# Editing a minibinder against a Rhodobacterales exonuclease domain-containing protein

The target was an exonuclease domain-containing protein from Rhodobacterales.

Target sequence: MLIFMDFEASSLASDSWPIEIGLSWIDPDGTVHSVGKLIRPDPAWQETAWSEQSADVHRIPRSDLDDADPAEEVARWAIDTIGDARLIADAPEFDQRWLDRLLSTSPNPPTLPIYDFHQAAWTAFTKDGNPISAALDAVYEKRERRRTVHRAAQDAADLAHAWRAGLRVLGRLP

Starting binder: DARRELRIYRRMYRYLLAYLGYAAPGFLFFPNDPDFLDALEGLDPDFFPDFREVVRNFIEKYRELLAAE

Structure prediction before any mutation:
Amino acid sequence: MLIFMDFEASSLASDSWPIEIGLSWIDPDGTVHSVGKLIRPDPAWQETAWSEQSADVHRIPRSDLDDADPAEEVARWAIDTIGDARLIADAPEFDQRWLDRLLSTSPNPPTLPIYDFHQAAWTAFTKDGNPISAALDAVYEKRERRRTVHRAAQDAADLAHAWRAGLRVLGRLP
Amino acid sequence: DARRELRIYRRMYRYLLAYLGYAAPGFLFFPNDPDFLDALEGLDPDFFPDFREVVRNFIEKYRELLAAE
């Protein structure tokens, strides 16, 4: 099972922390589902990593995080929701850092590797080592039509919809 | 038809180059550049091995489509 993932974060700096997690998947009936959660920062996370430039992008008020679920609770929810699914993200280097920081608020945190969307797509939509060009074209055409809104659930769902467009070309949807 | 396939390959090449430019800064080659395949092999070993094979096969087919035009 594949789960597509996105984060919104306090900044792009090395000490940044996750503020919103989004997960999306394609059900066996071909329906895209998504879920997102704001994250109340862990007390150990440094407020100085909150950037007004990043806030201008995601448009999540800092005060909205004060009413969000605690990071440890969101981490446990994420671990339970992800299970053994394969995580896929558009820019996994950043999302991996934020996921690791979130999960570290839980005792004995698992390591959940995130795979690159582009490499996953180019290897999944193949036959005999050759790309199925119509399927890959459908994936990327769907991505171009989306408007990034910088909210984690919707941005994760855009990846799932792009992947679903490739599956449709392959005739692998009900 | 061959013209439609060539248009798809041209679009796919633009997507690929945008990704490689991000994932491997400085990767900027024309599809028929003789150094393209060697540069592809020089990417980080942690890139998916199947990804490089698929990209190699894609470029070889794209070169054939360009030559036939």
């Amino acid at each position: 099972m594949l789960i597509f993932m996105d984060f919104e974060a306090s900044s792009l700096a090395s000490d940044s922390w996750p503020i919103e997690i989004g997960l999306s998947w394609i059900d066996p009936d071909g329906t895209v589902h998504s879920v997102g959660k704001l994250i109340r920062p862990d007390p150990a996370w440094q407020e100085t990593a909150w950037s007004e430039q990043s806030a201008d992008v995601h448009r999540i008020p800092r005060s909205d995080l004060d009413d969000a679920d605690p990071a440890e609770e969101v981490a446990r929810w994420a671990i339970d929701t992800i299970g053994d699914a394969r995580l896929i993200a558009d820019a996994p280097e950043f999302d991996q850092r934020w996921l690791d920081r979130l999960l570290s608020t839980s005792p004995n945190p698992p390591t959940l590797p995130i795979y690159d969307f582009h490499q996953a797509a180019w290897t999944a939509f193949t036959k005999d080592g050759n790309p199925i060009s119509a399927a890959l074209d459908a994936v990327y055409e769907k991505r171009e039509r989306r408007r990034t809104v910088h909210r984690a659930a919707q941005d994760a769902a855009d990846l799932a919809h792009a992947w679903r467009a490739g599956l449709r070309v392959l005739g692998r949807l009900p | 038809d061959a013209r439609r396939e060539l248009r798809i390959y041209r679009r796919m090449y633009r997507y690929l180059l945008a990704y490689l430019g991000y994932a491997a800064p400085g990767f900027l080659f024309f599809p028929n550049d003789p150094d393209f395949l060697d540069a592809l092999e020089g990417l980080d070993p942690d890139f998916f091995p199947d990804f490089r094979e698929v990209v190699r096969n894609f470029i070889e087919k794209y070169r054939e489509l360009l030559a036939a035009e």

All structures and outcomes here are computed predictions about the interface, and none was measured in a lab.

## Met12 to Asp and Val54 to Leu

In the starting binder, the first baseline, Met12 in helix 1 lay against the target's Trp122, Leu136, Asp137 and Tyr140. Val54 in helix 3 met the target's Trp122, Thr126 and Pro131.

The calculation strongly disfavored this pair of edits. No reliable bound arrangement emerged, so there were no new contacts to read. Placing a carboxylate beside hydrophobic groups and the target's Asp137 may have been costly, though leucine's different shape could also have mattered.

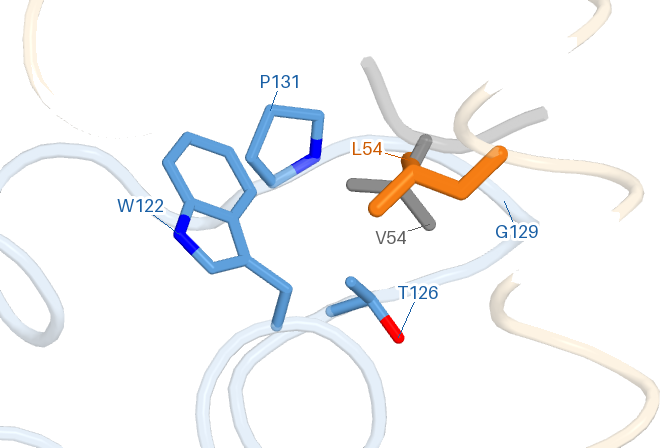
Val54 to Leu near the target's Trp122, Thr126 and Pro131, with the old side chain gray, the new one orange and target residues blue. Each close-up shows one of several predicted models, with close polar atoms joined by dashes; the discussion ignores those that don't recur across predictions.

## Phe47 to Arg

Phe47, in a binder loop, rested against the target's Gln119. With arginine there, the design was neither favored nor disfavored, and the baseline stayed. Arg47 hydrogen-bonded to the backbone of the target's Ile114 and lay along Tyr115, perhaps trading one modest contact for others of similar worth.

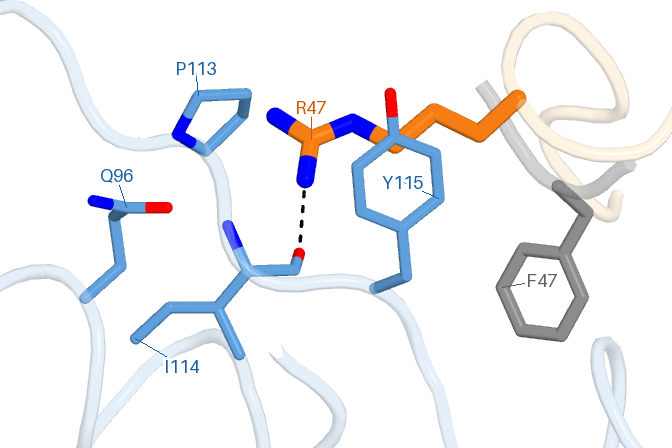
Phe47 to Arg near the target's Ile114 and Tyr115, with the old binder overlaid on the new pose.

## Glu53 to Gln

Glu53 in helix 3 only grazed the target's Gly129. The calculation was indifferent to the edit, which was not kept. Gln53 had no persistent contact with the target, so the charge probably mattered little here.

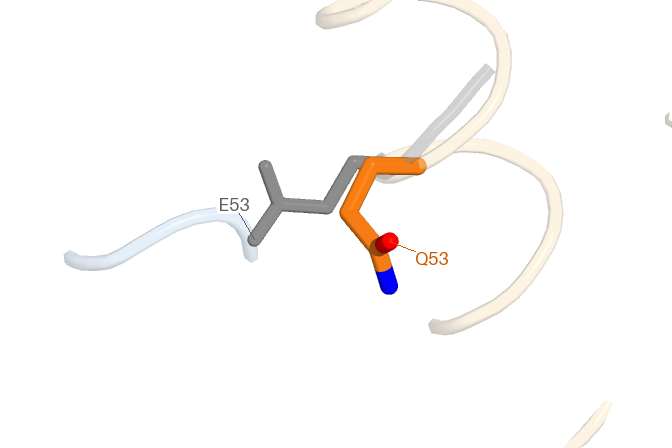
Glu53 to Gln, with no target residue near enough to draw.

## Arg11 to Leu and Tyr19 to Trp

Both positions sit in helix 1. Arg11 formed a salt bridge with the target's Asp137, while Tyr19 hydrogen-bonded to Asp116 and Gln119 and leaned against both, as well as His118.

This design was heavily disfavored, and its placement on the target was too uncertain to interpret. Leucine cannot form a salt bridge, and tryptophan is bulkier than tyrosine and lacks its hydroxyl. Either edit could have been responsible.

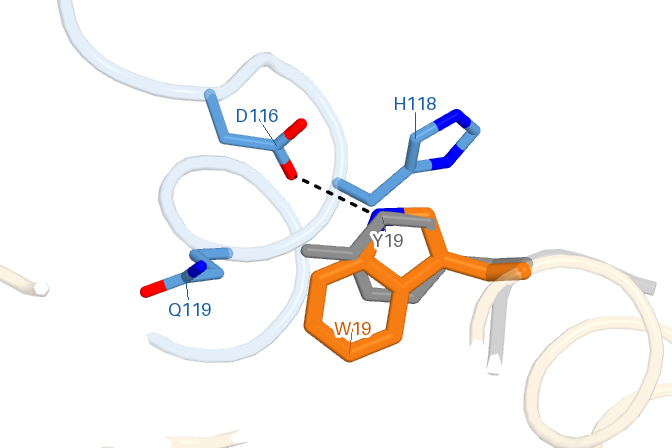
Tyr19 to Trp beside the target's Asp116, His118 and Gln119.

## Arg11 to Glu and Phe47 to Leu

These edits replaced the binder's salt-bridge partner for Asp137 and its loop contact with Gln119. The calculation disfavored them by a wide margin.

The binder shifted, leaving Glu11 just brushing the target's Trp122 and Leu47 skimming Tyr115 and Gln119. Its Arg4 took over the bridge to Asp137, but Ile8 and Tyr9 lost the target's Ser133, and Met12 lost Leu136. Repulsion between Glu11 and Asp137 is a plausible cause, although the leucine was never tested alone.

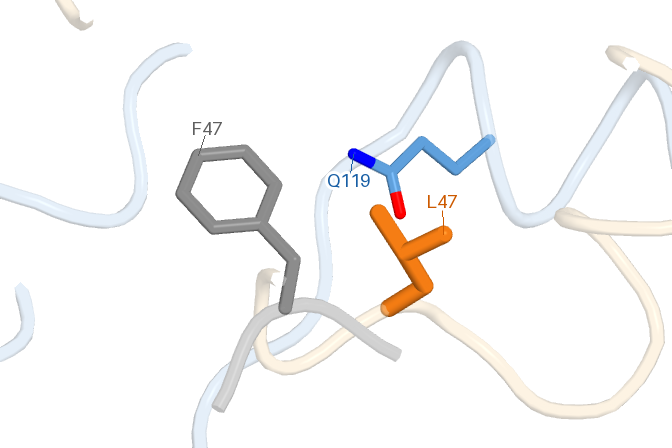
Phe47 to Leu near the target's Gln119, with the old binder overlaid on the new pose.

## Pro45 to Thr

Pro45 sat in the binder's loop without any lasting hold on the target. Threonine was favored by the calculation, and this design became the baseline.

Thr45 settled against the target's Gln119, and the neighboring binder residue Asp44 gained a backbone hydrogen bond to that same glutamine. Removing proline's ring constraint may have let the loop fit more closely.

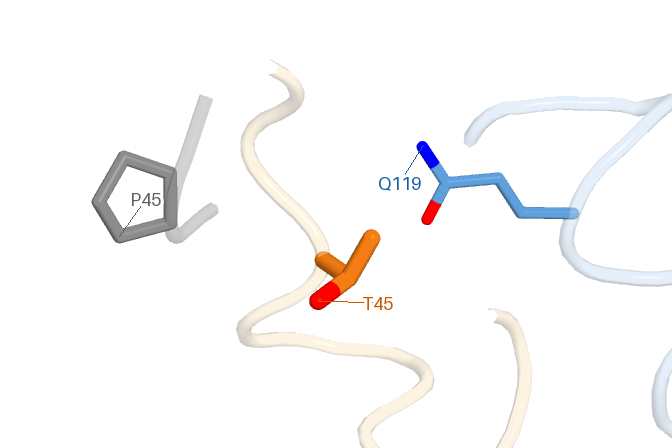
Pro45 to Thr by the target's Gln119, with the old binder overlaid on the new pose.

## Phe47 to Met

In the new baseline, the binder's Phe47 lay against the target's Tyr115. Methionine came out about level and was not adopted. It kept that contact, suggesting that a flexible hydrophobic chain could stand in for the ring.

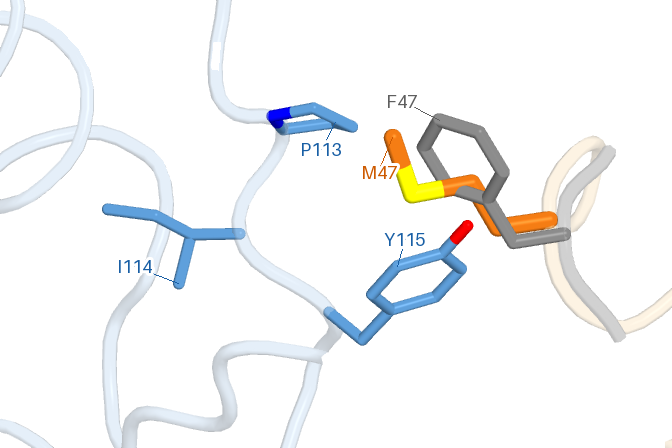
Phe47 to Met beside the target's Pro113, Ile114 and Tyr115.

## Phe47 to Tyr and Asn57 to Arg

The binder's Phe47 touched Tyr115, and Asn57 in helix 3 hydrogen-bonded to the backbone of the target's Gly129. The calculation had no real preference between this design and the baseline, which stood.

Tyr47 still met Tyr115. Arg57 lay against Gly129 and bonded to the target's Asp128 backbone instead. Each replacement seems to have done roughly its predecessor's job.

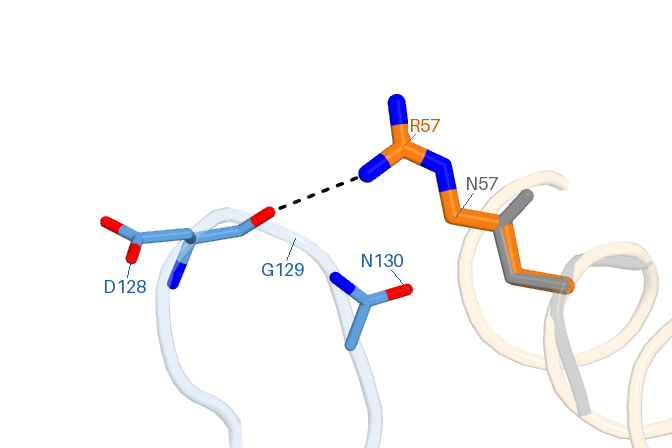
Asn57 to Arg near the target's Asp128, Gly129 and Asn130.

## Tyr15 to Arg and Val54 to Ile

Tyr15 in helix 1 rested on the target's Tyr140 and Glu144, while the binder's Val54 covered Trp122, Thr126 and Pro131. The calculation favored the pair, and both edits entered the baseline.

Arg15 retained Tyr140 and formed salt bridges with the target's Asp137 and Glu144. Ile54 kept valine's partners. Elsewhere in the binder, Met12 picked up contact with Tyr140 and Val55 with Trp122. Arginine suits an acidic surface, and isoleucine adds a carbon while preserving valine's branching, but their contributions could not be separated.

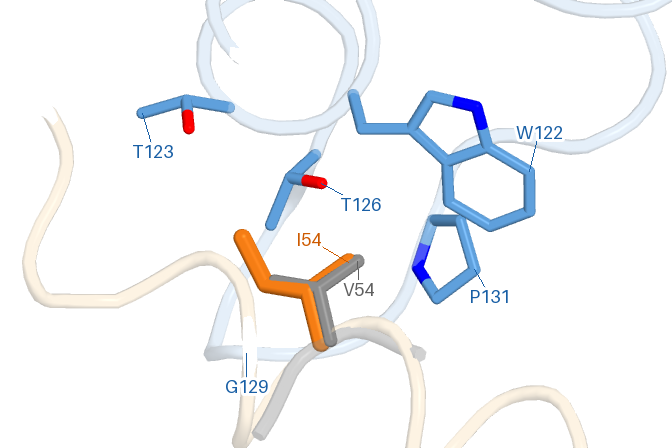
Val54 to Ile among the target's Trp122, Thr123, Thr126 and Pro131.

## Asp1 to Gly

Asp1, at the binder's N-terminus, had no regular partner on the target. The edit made no appreciable difference to the calculation and was left out. Gly1 also stayed clear, as expected for a position outside the interface.

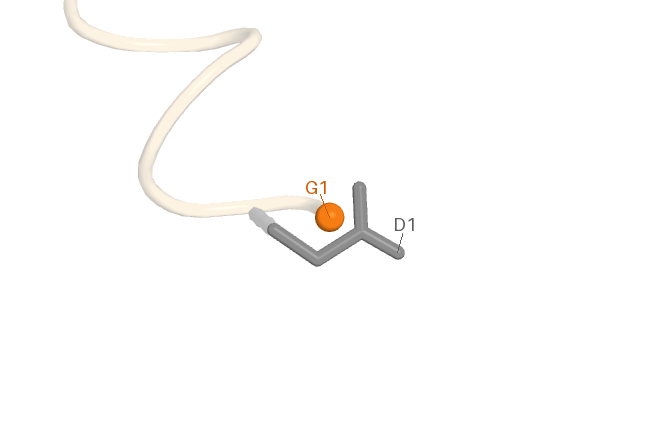
Asp1 to Gly, with no target residue within drawing range.

## Arg15 to Gln

The binder's Arg15 bridged to Asp137 and Glu144 and lay against Tyr140. Glutamine was neither favored nor disfavored, so arginine remained.

Gln15 kept Tyr140 and hydrogen-bonded to Glu144. The binder's Arg11 gained a salt bridge to Glu144 and contacts with Asp137 and Glu141, while Met12 lost Asp137 and Tyr140. Arg11 may have compensated for the missing charge, and the bridges from position 15 were evidently dispensable in this setting.

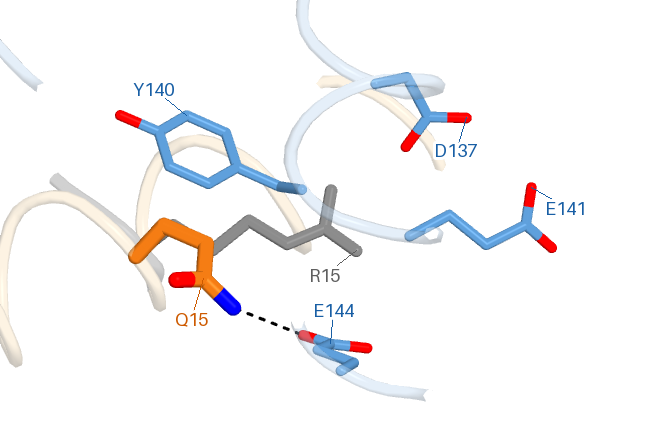
Arg15 to Gln facing the target's Asp137, Tyr140, Glu141 and Glu144.

## Phe58 to His

Phe58 in helix 3 sat against the target's Trp122 and Pro131. Histidine left the calculation essentially unmoved and was not carried forward. It touched the same residues, so a smaller, more polar flat ring was apparently enough.

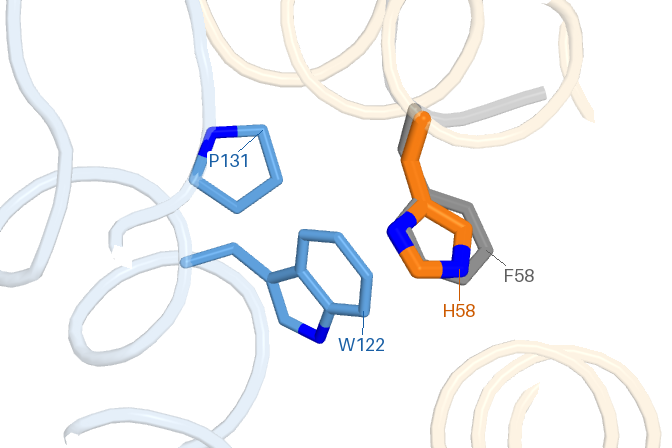
Phe58 to His against the target's Trp122 and Pro131.

## Met12 to Asn and Leu43 to Val

The binder's Met12 contacted Trp122, Leu136, Asp137 and Tyr140, whereas Leu43 in the loop made only glancing contact with Gln119. Together, the edits were favored by the calculation and gave the next baseline.

Asn12 exchanged methionine's packing for a hydrogen bond to the backbone of the target's Ser133, and Val43 remained marginal. The binder's Thr45 lost Gln119, and Val55 lost Trp122. These contacts do not readily explain the gain, and neither edit was isolated. Unlike the aspartate tried earlier, asparagine can donate a hydrogen bond and brings no negative charge near Asp137, which may have helped.

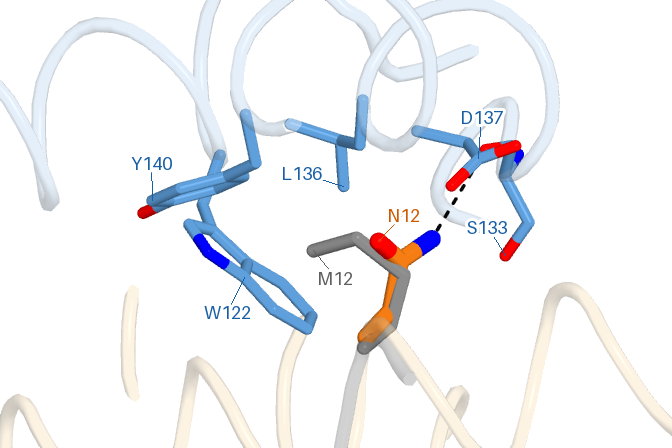
Met12 to Asn near the target's Trp122, Ser133, Leu136, Asp137 and Tyr140.

## Arg15 to Met and Ile54 to Ala

The binder's Arg15 paired with Asp137 and Glu144 beside Tyr140, and Ile54 now spanned Trp122, Thr123, Thr126 and Pro131. This design was sharply disfavored.

Met15 touched Tyr140 and Glu144 without salt bridges, and Ala54 reached only Pro131. The binder's Arg11 gained contacts with Asp137, Tyr140 and Glu141, but Tyr19 lost its hydrogen bond to Asp116. Since an uncharged residue had been tolerated at 15, the lost bulk at 54 is a reasonable suspect. However, methionine also lacks glutamine's polar amide, so both edits may have contributed.

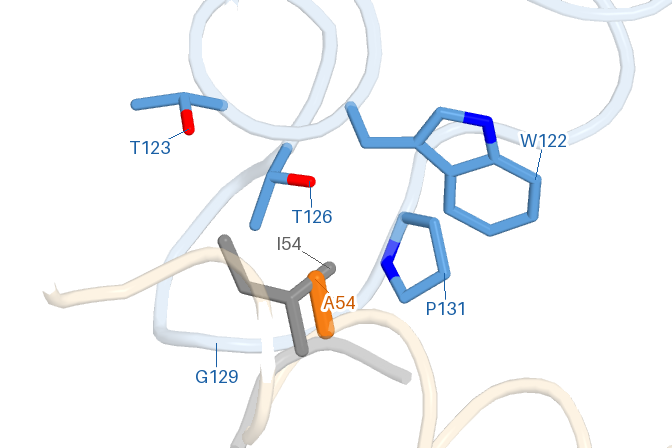
Ile54 to Ala near the target's Trp122, Thr123, Thr126 and Pro131.

## Phe47 to Gln

In this baseline, the binder's Phe47 covered the target's Pro113 as well as Tyr115. The calculation disfavored glutamine.

Gln47 kept Tyr115 and bonded to the Ile114 backbone but lost Pro113, while the binder's Asn12 gained contact with Trp122. Arginine had made the same bond at no cost in an earlier baseline. Glutamine may simply offer less nonpolar surface than arginine's long stem, methionine or an aromatic ring.

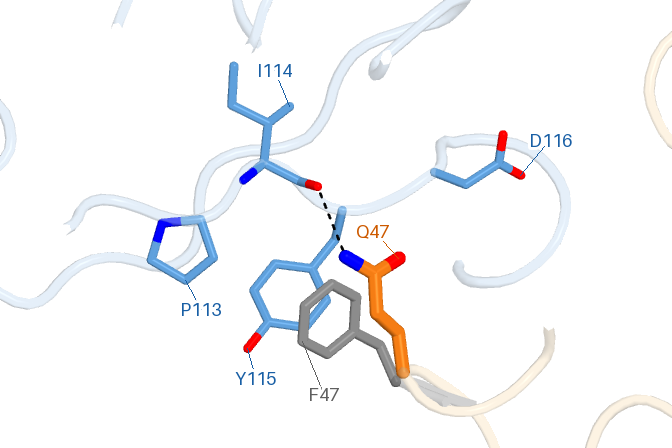
Phe47 to Gln beside the target's Pro113, Ile114 and Tyr115.

## Tyr22 to Arg

Tyr22, in a binder loop, had no consistent contact with the target. Arginine there was disfavored by the calculation, even though it hydrogen-bonded to the target's His118 and the binder's Asn12 gained contact with Trp122. The contacts leave this result unexplained. Tyrosine might have been supporting the binder's own fold.

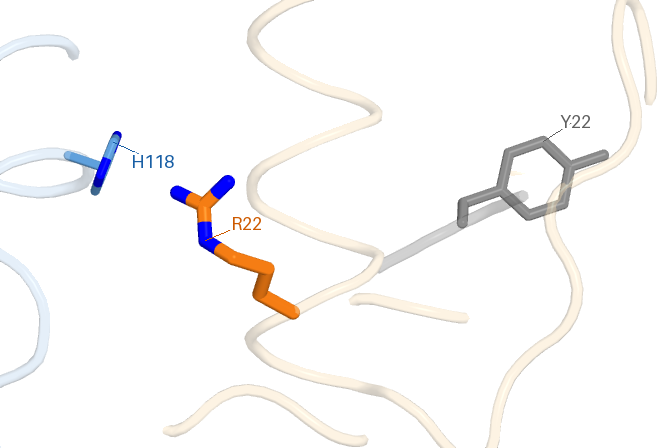
Tyr22 to Arg near the target's His118, with the old binder overlaid on the new pose.

## Asp44 to Pro and Phe47 to Gln

In the binder's loop, Asp44 made a backbone hydrogen bond to Gln119, and Phe47 lay against Pro113 and Tyr115. The calculation strongly disfavored the combination.

Pro44 preserved the backbone bond, while Gln47 touched only Tyr115. The penalty exceeded that of Gln47 alone, so proline probably added a cost, perhaps by restricting the loop.

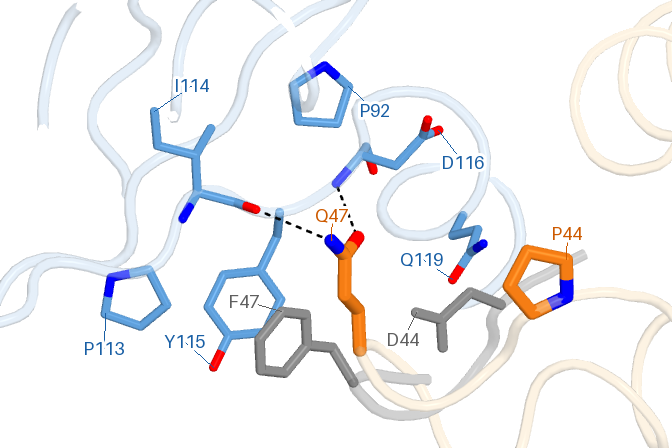
Asp44 to Pro and Phe47 to Gln near the target's Pro113, Ile114, Tyr115 and Gln119.

## What the predictions favor

The best design overall carried Met12 to Asn, Tyr15 to Arg, Leu43 to Val, Pro45 to Thr and Val54 to Ile. It was strongly favored over the starting binder, and its interface was predicted with confidence.

Final binder: DARRELRIYRRNYRRLLAYLGYAAPGFLFFPNDPDFLDALEGVDTDFFPDFREIVRNFIEKYRELLAAE

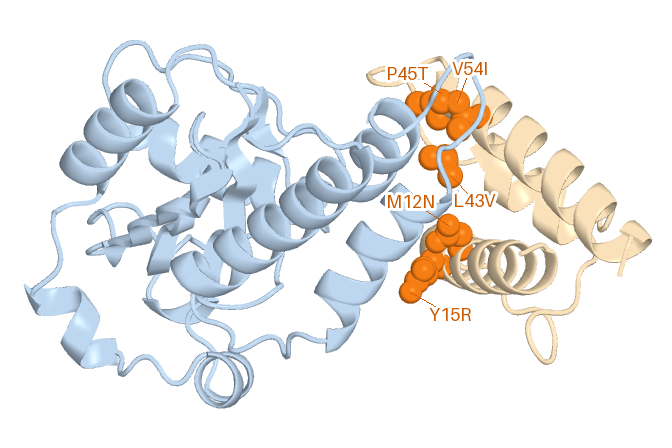
The final complex, with the target pale blue, the binder pale orange and the side chains that differ from the start as orange spheres.

The predictions favor hydrophobic cover around the target's Trp122, supplied by the binder's Leu16, Phe51, Ile54 and Phe58. Position 54 did well with a branched side chain reaching Thr123, Thr126 and Pro131, and position 58 accepted either phenylalanine or histidine.

Facing the target's Asp137 and Glu144, they favor arginine at binder position 11 and arginine or glutamine at 15. Nearby, Ile8 and Tyr9 met the target's Ser133, and a neutral Asn12 bonded to its backbone.

The target's Gln119 was another hub, engaging the binder's Tyr19, Phe48, Phe51 and the backbone of Asp44. In that loop, the predictions favor threonine over proline at 45, and a long or aromatic side chain at 47 against the target's Tyr115.

The clearest edits to avoid are glutamine at binder position 47 and arginine at 22, each disfavored alone. Proline at 44 also looked costly. Acidic residues at 11 or 12, leucine at 11, tryptophan at 19, methionine at 15 and alanine at 54 deserve caution too, though each was disfavored only as part of a pair.